# Designing a minibinder against a bacterial DUF302 protein

A histidine on a helix of the target, a bacterial DUF302 domain-containing protein, marked this binding site, with both polar and hydrophobic side chains of a 68-residue minibinder gathered around it.

The target: MPVASFHEYARNLSDHLHETLRSGQAKTLVLEVDQRSVTRGQISGLLTFEDQSELHFREFIDVSQPEPKLAFAYHYQGAERELIFRYDNAAHRPSLAIYPHKHIETAVVECPVPTLAGVIDEILKRREL

The starting binder: QKESYYVRLRFVYEGNGKGPAVVRARIKIFKDEKWDEPFKEFERRMTPEEAEKLMEEWLEFLEKALRR

Modelled complex:
Amino acid sequence: MPVASFHEYARNLSDHLHETLRSGQAKTLVLEVDQRSVTRGQISGLLTFEDQSELHFREFIDVSQPEPKLAFAYHYQGAERELIFRYDNAAHRPSLAIYPHKHIETAVVECPVPTLAGVIDEILKRREL
Amino acid sequence: QKESYYVRLRFVYEGNGKGPAVVRARIKIFKDEKWDEPFKEFERRMTPEEAEKLMEEWLEFLEKALRR
């Protein structure tokens, strides 16, 4: 169901993050929540995994918009801070700045709008190898 | 004259899955968009369950306040 408020969005995201911790799939969490209005706010933080890899995440959300995730960045790095992948909608080149895109070691590609849950699933599947 | 207040919640989860879970919860309140100098801040250690309740209570309170 679509969410009606930033509070509801933040609760749903927090529940998923807690489940990831409780299941042992992630080791530590830093979560920061900054509510700006009934529909708007920022959620950011850091998940650390058993192999010392880190997912840094940030979302700026307005649930009243057709595309609620106004800005986002998901940056997954290894134990020595080497980039493994990154999703964001920030400007690196003008033509890519207005579209979601994924950075891999040597390339930048366009992609559908990701979710934090989907990114965590990608990390977990990667770590199973 | 309207005063504006912004609340930032931060939760640091420590020791989860390998012993007693502890959350360092911090609440920062900023007045009139003065982001480099919090008007008030509070920090407490608590359980993950207490942290979830704290977040829910603050967001519910803020949602009601923001609707006015």
């Amino acid at each position: 169901m679509p969410v009606a408020s930033f509070h509801e969005y933040a609760r749903n995201l927090s529940d998923h993050l807690h489940e990831t911790l409780r299941s042992g799939q992630a080791k530590t969490l830093v979560l920061e929540v900054d509510q700006r209005s009934v529909t708007r706010g920022q959620i950011s933080g850091l998940l650390t995994f058993e192999d010392q890899s880190e997912l840094h995440f940030r979302e700026f959300i307005d649930v009243s918009q057709p595309e609620p995730k106004l800005a986002f960045a998901y940056h997954y790095q290894g134990a020595e801070r080497e980039l493994i992948f990154r999703y964001d909608n920030a400007a690196h080149r003008p033509s890519l700045a207005i579209y979601p895109h994924k950075h891999i070691e040597t390339a930048v590609v366009e992609c559908p709008v990701p979710t934090l849950a989907g990114v965590i699933d990608e990390i977990l599947k990667r770590r199973e190898l | 004259q309207k005063e504006s207040y912004y609340v930032r919640l931060r939760f640091v989860y420590e020791g989860n899955g390998k012993g007693p879970a502890v959350v360092r919860a911090r609440i920062k309140i900023f007045k009139d968009e003065k982001w480099d100098e919090p008007f008030k801040e509070f920090e407490r250690r608590m359980t993950p369950e207490e942290a979830e309740k704290l977040m829910e209570e603050w967001l519910e309170f803020l949602e009601k306040a923001l609707r006015r």

That histidine was His7. The binder's helix lay against the target helix bearing it, while the binder's first strand paired with the target strand running from Thr28 to Gln35. The structures, and every verdict on whether a substitution strengthened, weakened or maintained binding, came from computation rather than measurement. Each candidate was built on the working design, the best one so far.

1. L9I, in the binder's strand, was expected to hurt. Leu9 had formed a backbone hydrogen bond with target Val33, and the isoleucine version could not be placed reliably. Isoleucine normally suits strands, so that contact did not explain the result.

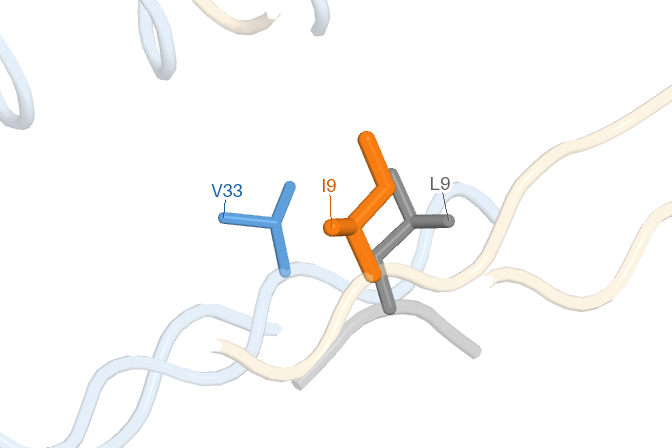
L9I beside target Val33, with the old side chain gray, the new one orange and the target blue. Only one of the repeated predictions is pictured each time, with dashes for its possible hydrogen bonds; the description keeps to bonds found in a majority of the models.

2. L59I, in the binder's helix, was expected to hurt badly. Leu59 had nestled against target His7, Val33 and Gln35, and no dependable complex emerged with isoleucine. Branching closer to the backbone may have suited neither the helix nor that space.

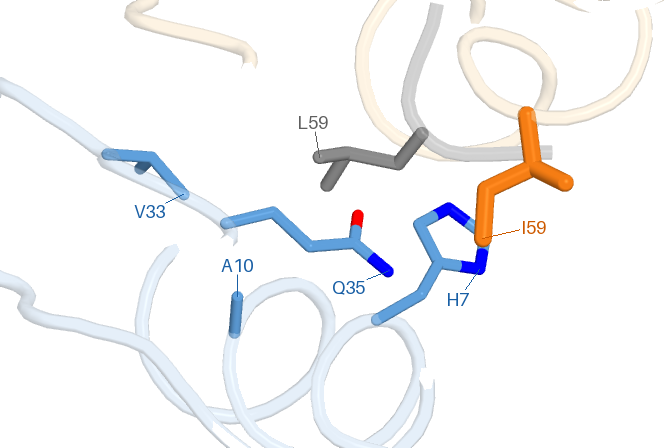
L59I with target His7, Ala10, Val33 and Gln35.

3. The candidate combining R10S and F11M in the strand with E60Q in the helix was expected to be a much weaker binder. Phe11 had paired its backbone with target Leu31, while Arg10 and Glu60 had only grazed the target. The new arrangement was uncertain, and no single substitution could be blamed.

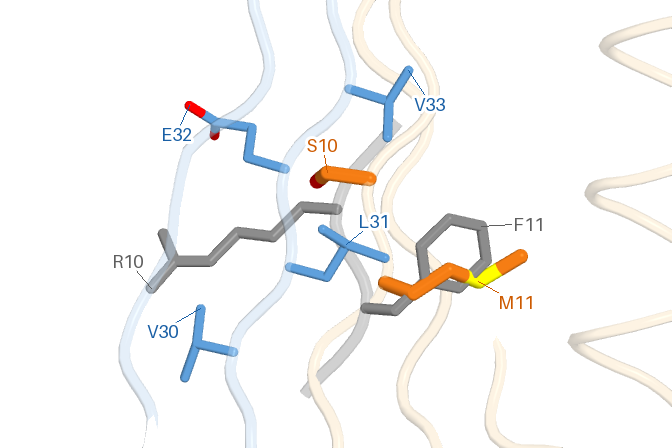
R10S and F11M laid onto the earlier pose, beside target Val30 through Val33.

4. Y13M in the strand, K18L in a loop and L59F in the helix were together expected to hurt greatly. Tyr13 had hydrogen-bonded to target His18 and rested against Leu21 and Leu29, whereas binder Lys18 had no lasting partner. The variant found no convincing fit, perhaps through losing the tyrosine ring or crowding position 59.

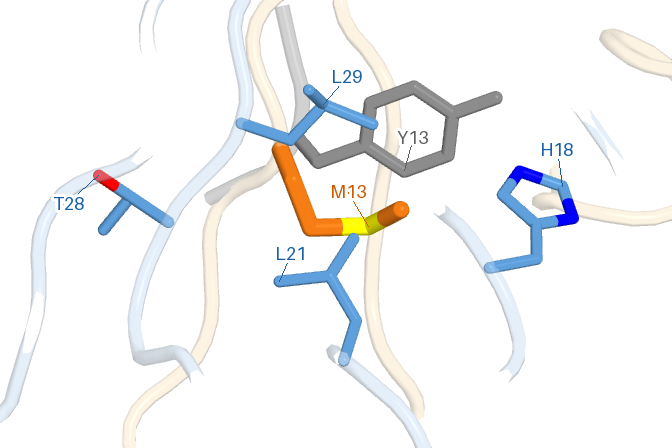
Y13M laid onto the earlier pose, near target His18, Leu21 and Leu29.

5. R8K, in the strand, was expected to leave binding about unchanged. Arg8 had touched target Glu32 and formed a salt bridge with Asp34, while lysine simply lay against Asp34. The bridge seemed dispensable here, but with nothing gained, the starting sequence remained the working design.

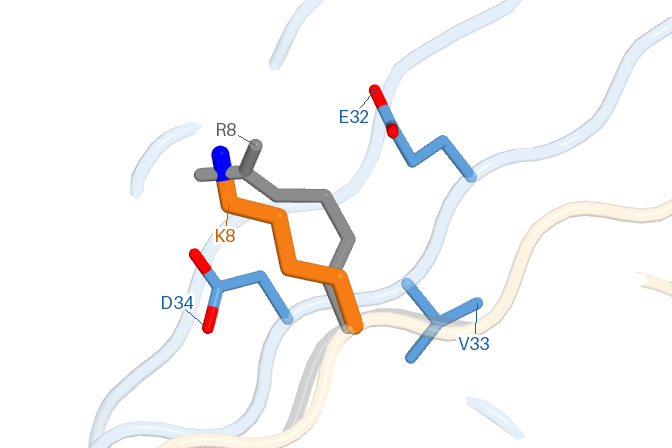
R8K with target Glu32, Val33 and Asp34.

6. With L9I and F11Q in the strand and E56R in the helix, the candidate was expected to be a stronger binder, and it became the working design. Both strand positions kept their backbone bonds, and Gln11 added a hydrogen bond to target His18. Glu56 had engaged target His7. Arg56 made a backbone hydrogen bond there, leaned on target Arg11 and formed a salt bridge with Asp15, a natural partner for a long, positive side chain. Binder Met55 also gained packing against target Leu31 and Val33, as binder Leu59 left Val33 and Gln35. Since L9I alone had fared poorly, the new polar contacts plausibly mattered, though neither was isolated.

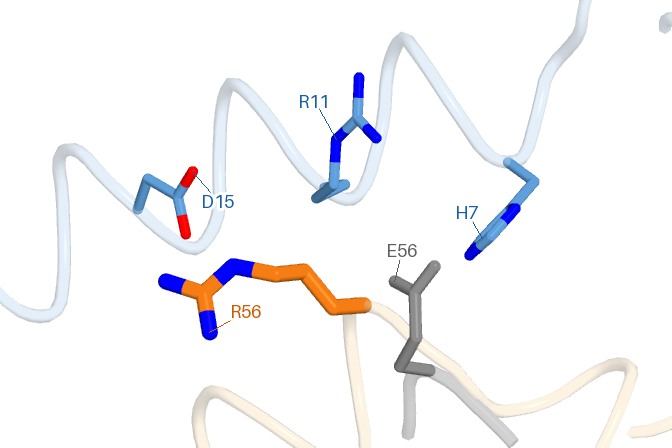
E56R with target His7, Arg11 and Asp15.

7. V7L, in the strand, was expected to hurt severely. Val7 had made a backbone hydrogen bond with target Gln35, but leucine merely brushed Asp34 and Gln35. Valine's preference for strands may have kept this end of the pairing in place.

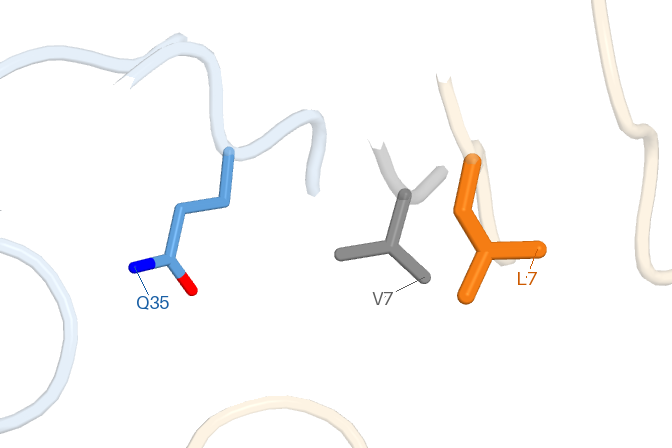
V7L beside target Gln35.

8. Q11K and Y13L in the strand, with E52S in the helix, were expected to make a far weaker binder. All three original residues had contacted target His18, and Glu52 had also formed a salt bridge with target Arg22. No trustworthy placement followed, possibly because this patch lost several partners at once.

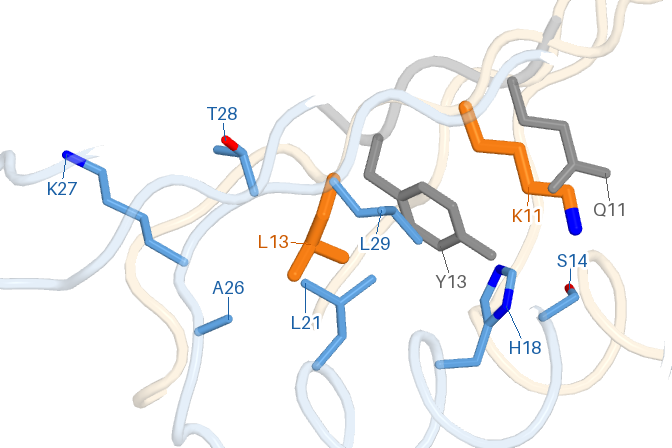
Y13L and Q11K near target Ser14, His18, Leu21 and Leu29.

9. Q11H and V12I in the strand, plus L59K in the helix, were expected to hurt considerably. The original residues had met target His18, Val30 and His7, respectively, and their replacements could not be located with confidence. A charge at the formerly hydrophobic position 59 was one possible cause.

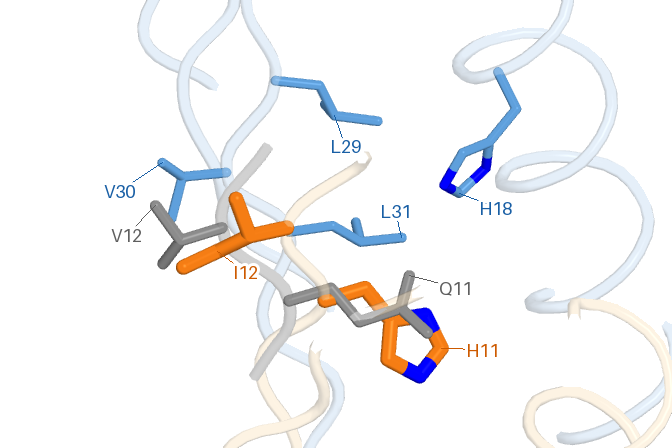
Q11H and V12I with target His18 and Leu29 through Leu31.

10. V12I alone was expected to give a weaker binder. Isoleucine sat on target Val30 just as valine had, but contacts shifted along the binder's helix, where Trp58 lost target His7 and Ala10. The extra carbon may have nudged the whole binder.

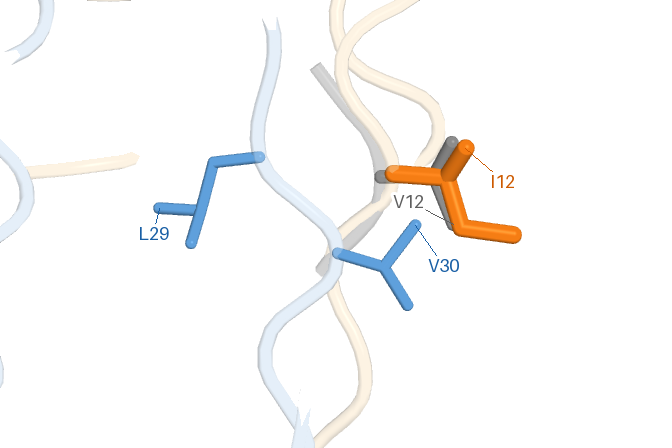
V12I beside target Leu29 and Val30.

11. W58Y, in the helix, was expected to hurt sharply. Trp58 had spread across target Phe6, His7, Ala10, Val33 and Gln35, hydrogen-bonding to the last. Tyrosine yielded no reliable complex, probably because its smaller ring could not fill the same space.

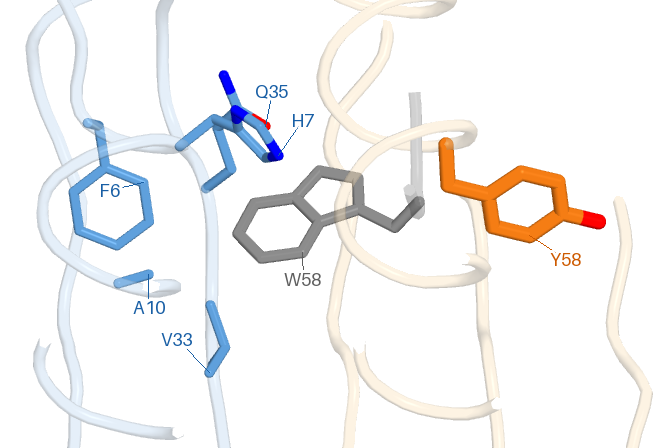
W58Y among target Phe6, His7, Ala10, Val33 and Gln35.

12. E57D, in the helix, was expected to hurt. Glu57 had only skimmed target His7, and aspartate made no consistent contact. So small a local change explained little, although aspartate's poorer helix-forming tendency might have contributed.

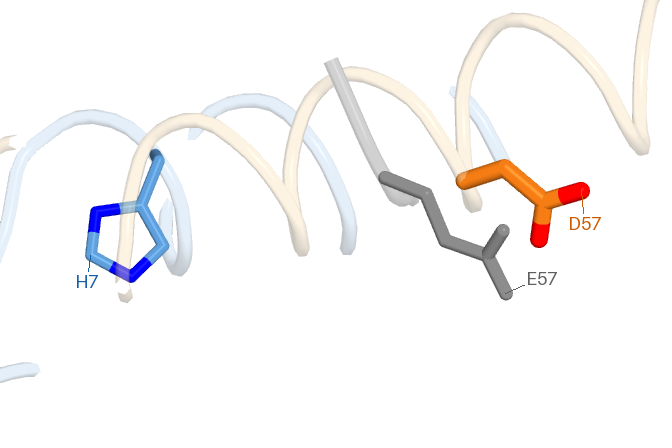
E57D near target His7.

13. The candidate carrying W35F in a loop, with E52H and R56F in the helix, was expected to be a weaker binder. Phe35 still lay on target Arg36, and His52 hydrogen-bonded to target Asp15. However, the salt bridges to target Arg22 and Asp15 disappeared, which may have outweighed the new contacts.

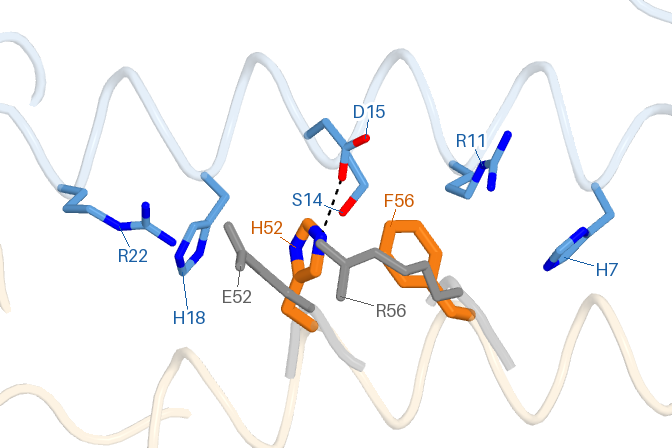
R56F and E52H with target His7, Arg11, Asp15, His18 and Arg22.

14. M55F, in the helix, was expected to make a much weaker binder. Flexible Met55 had fitted among target Ser14, Leu31 and Val33. The variant's position was unresolved, suggesting that a rigid ring was too bulky for the space between the target's helix and strand.

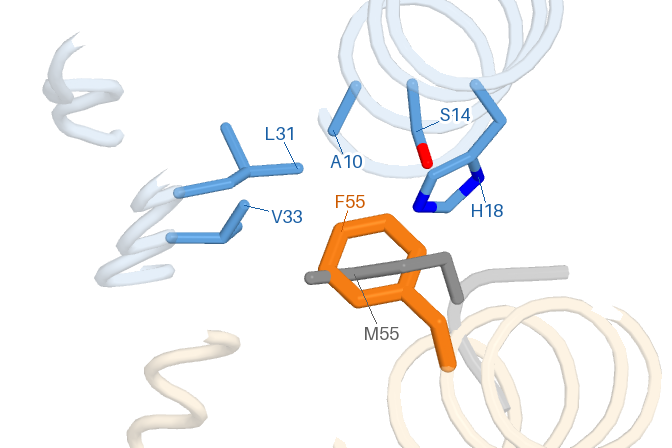
M55F among target Ala10, Ser14, His18, Leu31 and Val33.

15. V7R in the strand, with R56T and L59Y in the helix, was expected to hurt heavily. Val7 had paired with target Gln35, Arg56 had bridged to Asp15, and Leu59 had touched His7. No credible complex emerged, and any of the three substitutions could have been responsible.

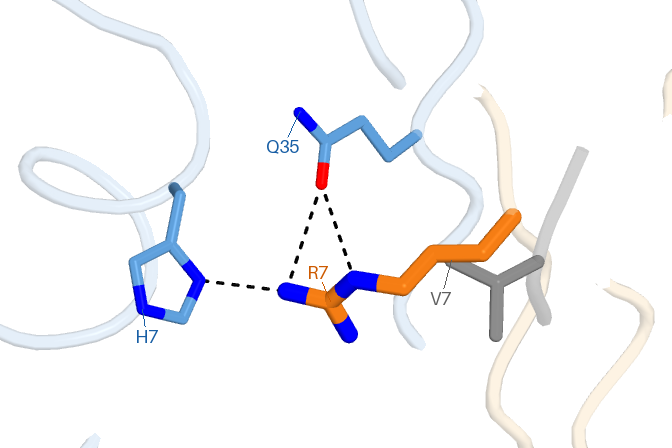
V7R with target His7 and Gln35.

16. E63D, in the helix, was expected to help, and it joined the working design. Glu63 by then had no stable target contact, whereas the shorter aspartate settled against target His7. Binder Leu59 gained target Ala10 and Arg11, while binder Trp58 lost some packing. A subtle reseating of the helix may have produced the benefit.

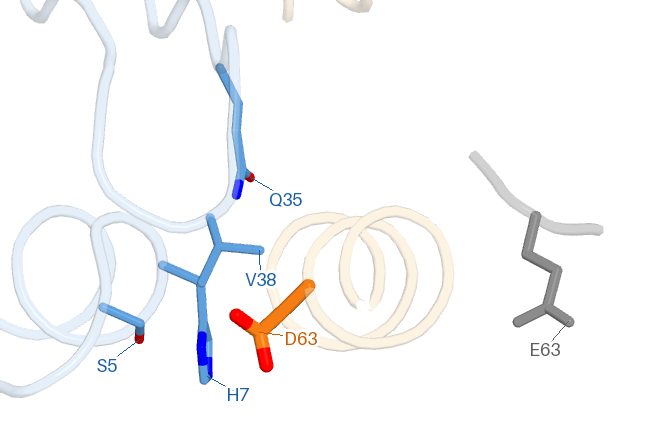
E63D, with the old binder laid onto the new pose, near target Ser5, His7, Gln35 and Val38.

17. R10F, in the strand, was expected to hurt substantially. Phenylalanine rested on target Val30 and Glu32 but gave up Arg10's salt bridge to Glu32. Binder Arg8 took over that bridge, yet Val7 lost its backbone bond to target Gln35. This acidic stretch apparently preferred a positive partner at position 10.

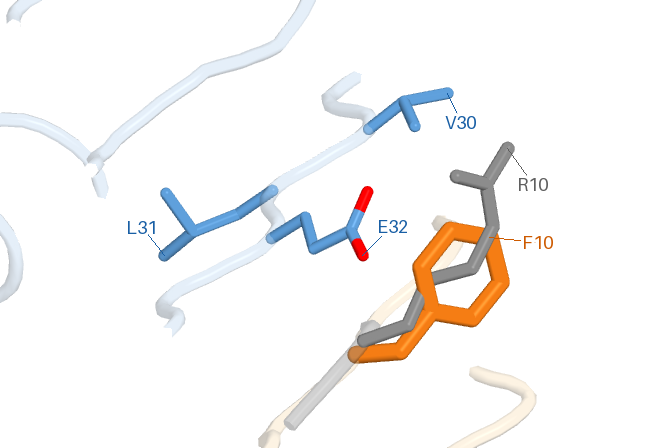
R10F with target Val30, Leu31 and Glu32.

18. L66I, near the helix's end, was expected to give a stronger binder and was kept. Leu66 had touched target Gln35, Ser37 and Val38, while isoleucine had no persistent contact. Binder Tyr6 now reached Gln35 and Ser37 instead, so the gain may have been indirect, with the strand settling where the helix withdrew.

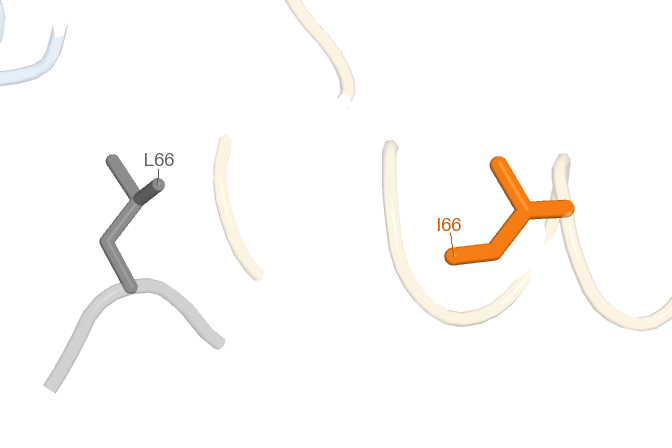
L66I, with the old binder laid onto the new pose.

That candidate was the best overall. It carried L9I, F11Q, E56R, E63D and L66I, had a confidently modelled interface, and was expected to be a far stronger binder than the start.

The final sequence: QKESYYVRIRQVYEGNGKGPAVVRARIKIFKDEKWDEPFKEFERRMTPEEAEKLMREWLEFLDKAIRR

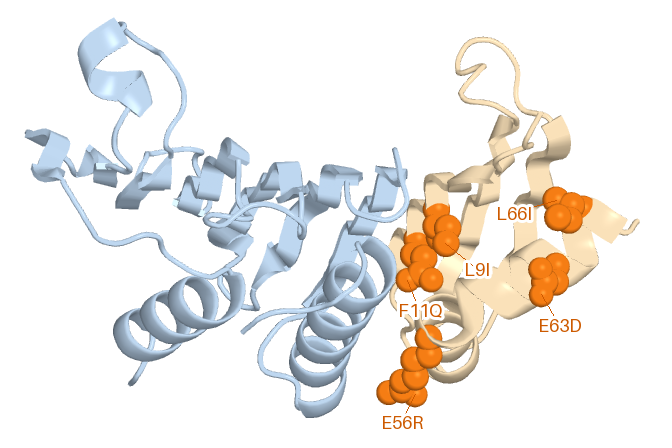
The final complex, with the target pale blue, the binder pale orange and the substituted side chains as orange spheres.

What did this target want? The predictions favored a binder strand whose positions 7, 9, 11 and 13 paired by backbone with target Gln35, Val33, Leu31 and Leu29. Valine suited binder positions 7 and 12, positive side chains at 8 and 10 faced target Asp34 and Glu32, and tyrosines at 6 and 13 covered the ends.

On the binder's helix, they favored flexible methionine at 55 and broad tryptophan at 58, wedged between the target's helix and strand. Glu52 and Arg56 supplied opposite charges for target Arg22 and Asp15, and aspartate at 63 and isoleucine at 66 were preferred without being central contacts. The predictions argued against a rigid ring at 55, a smaller ring at 58, removing the charge at 10, or replacing Leu59. Even exchanges among valine, leucine and isoleucine could be costly, so shape appeared to matter as much as chemical class.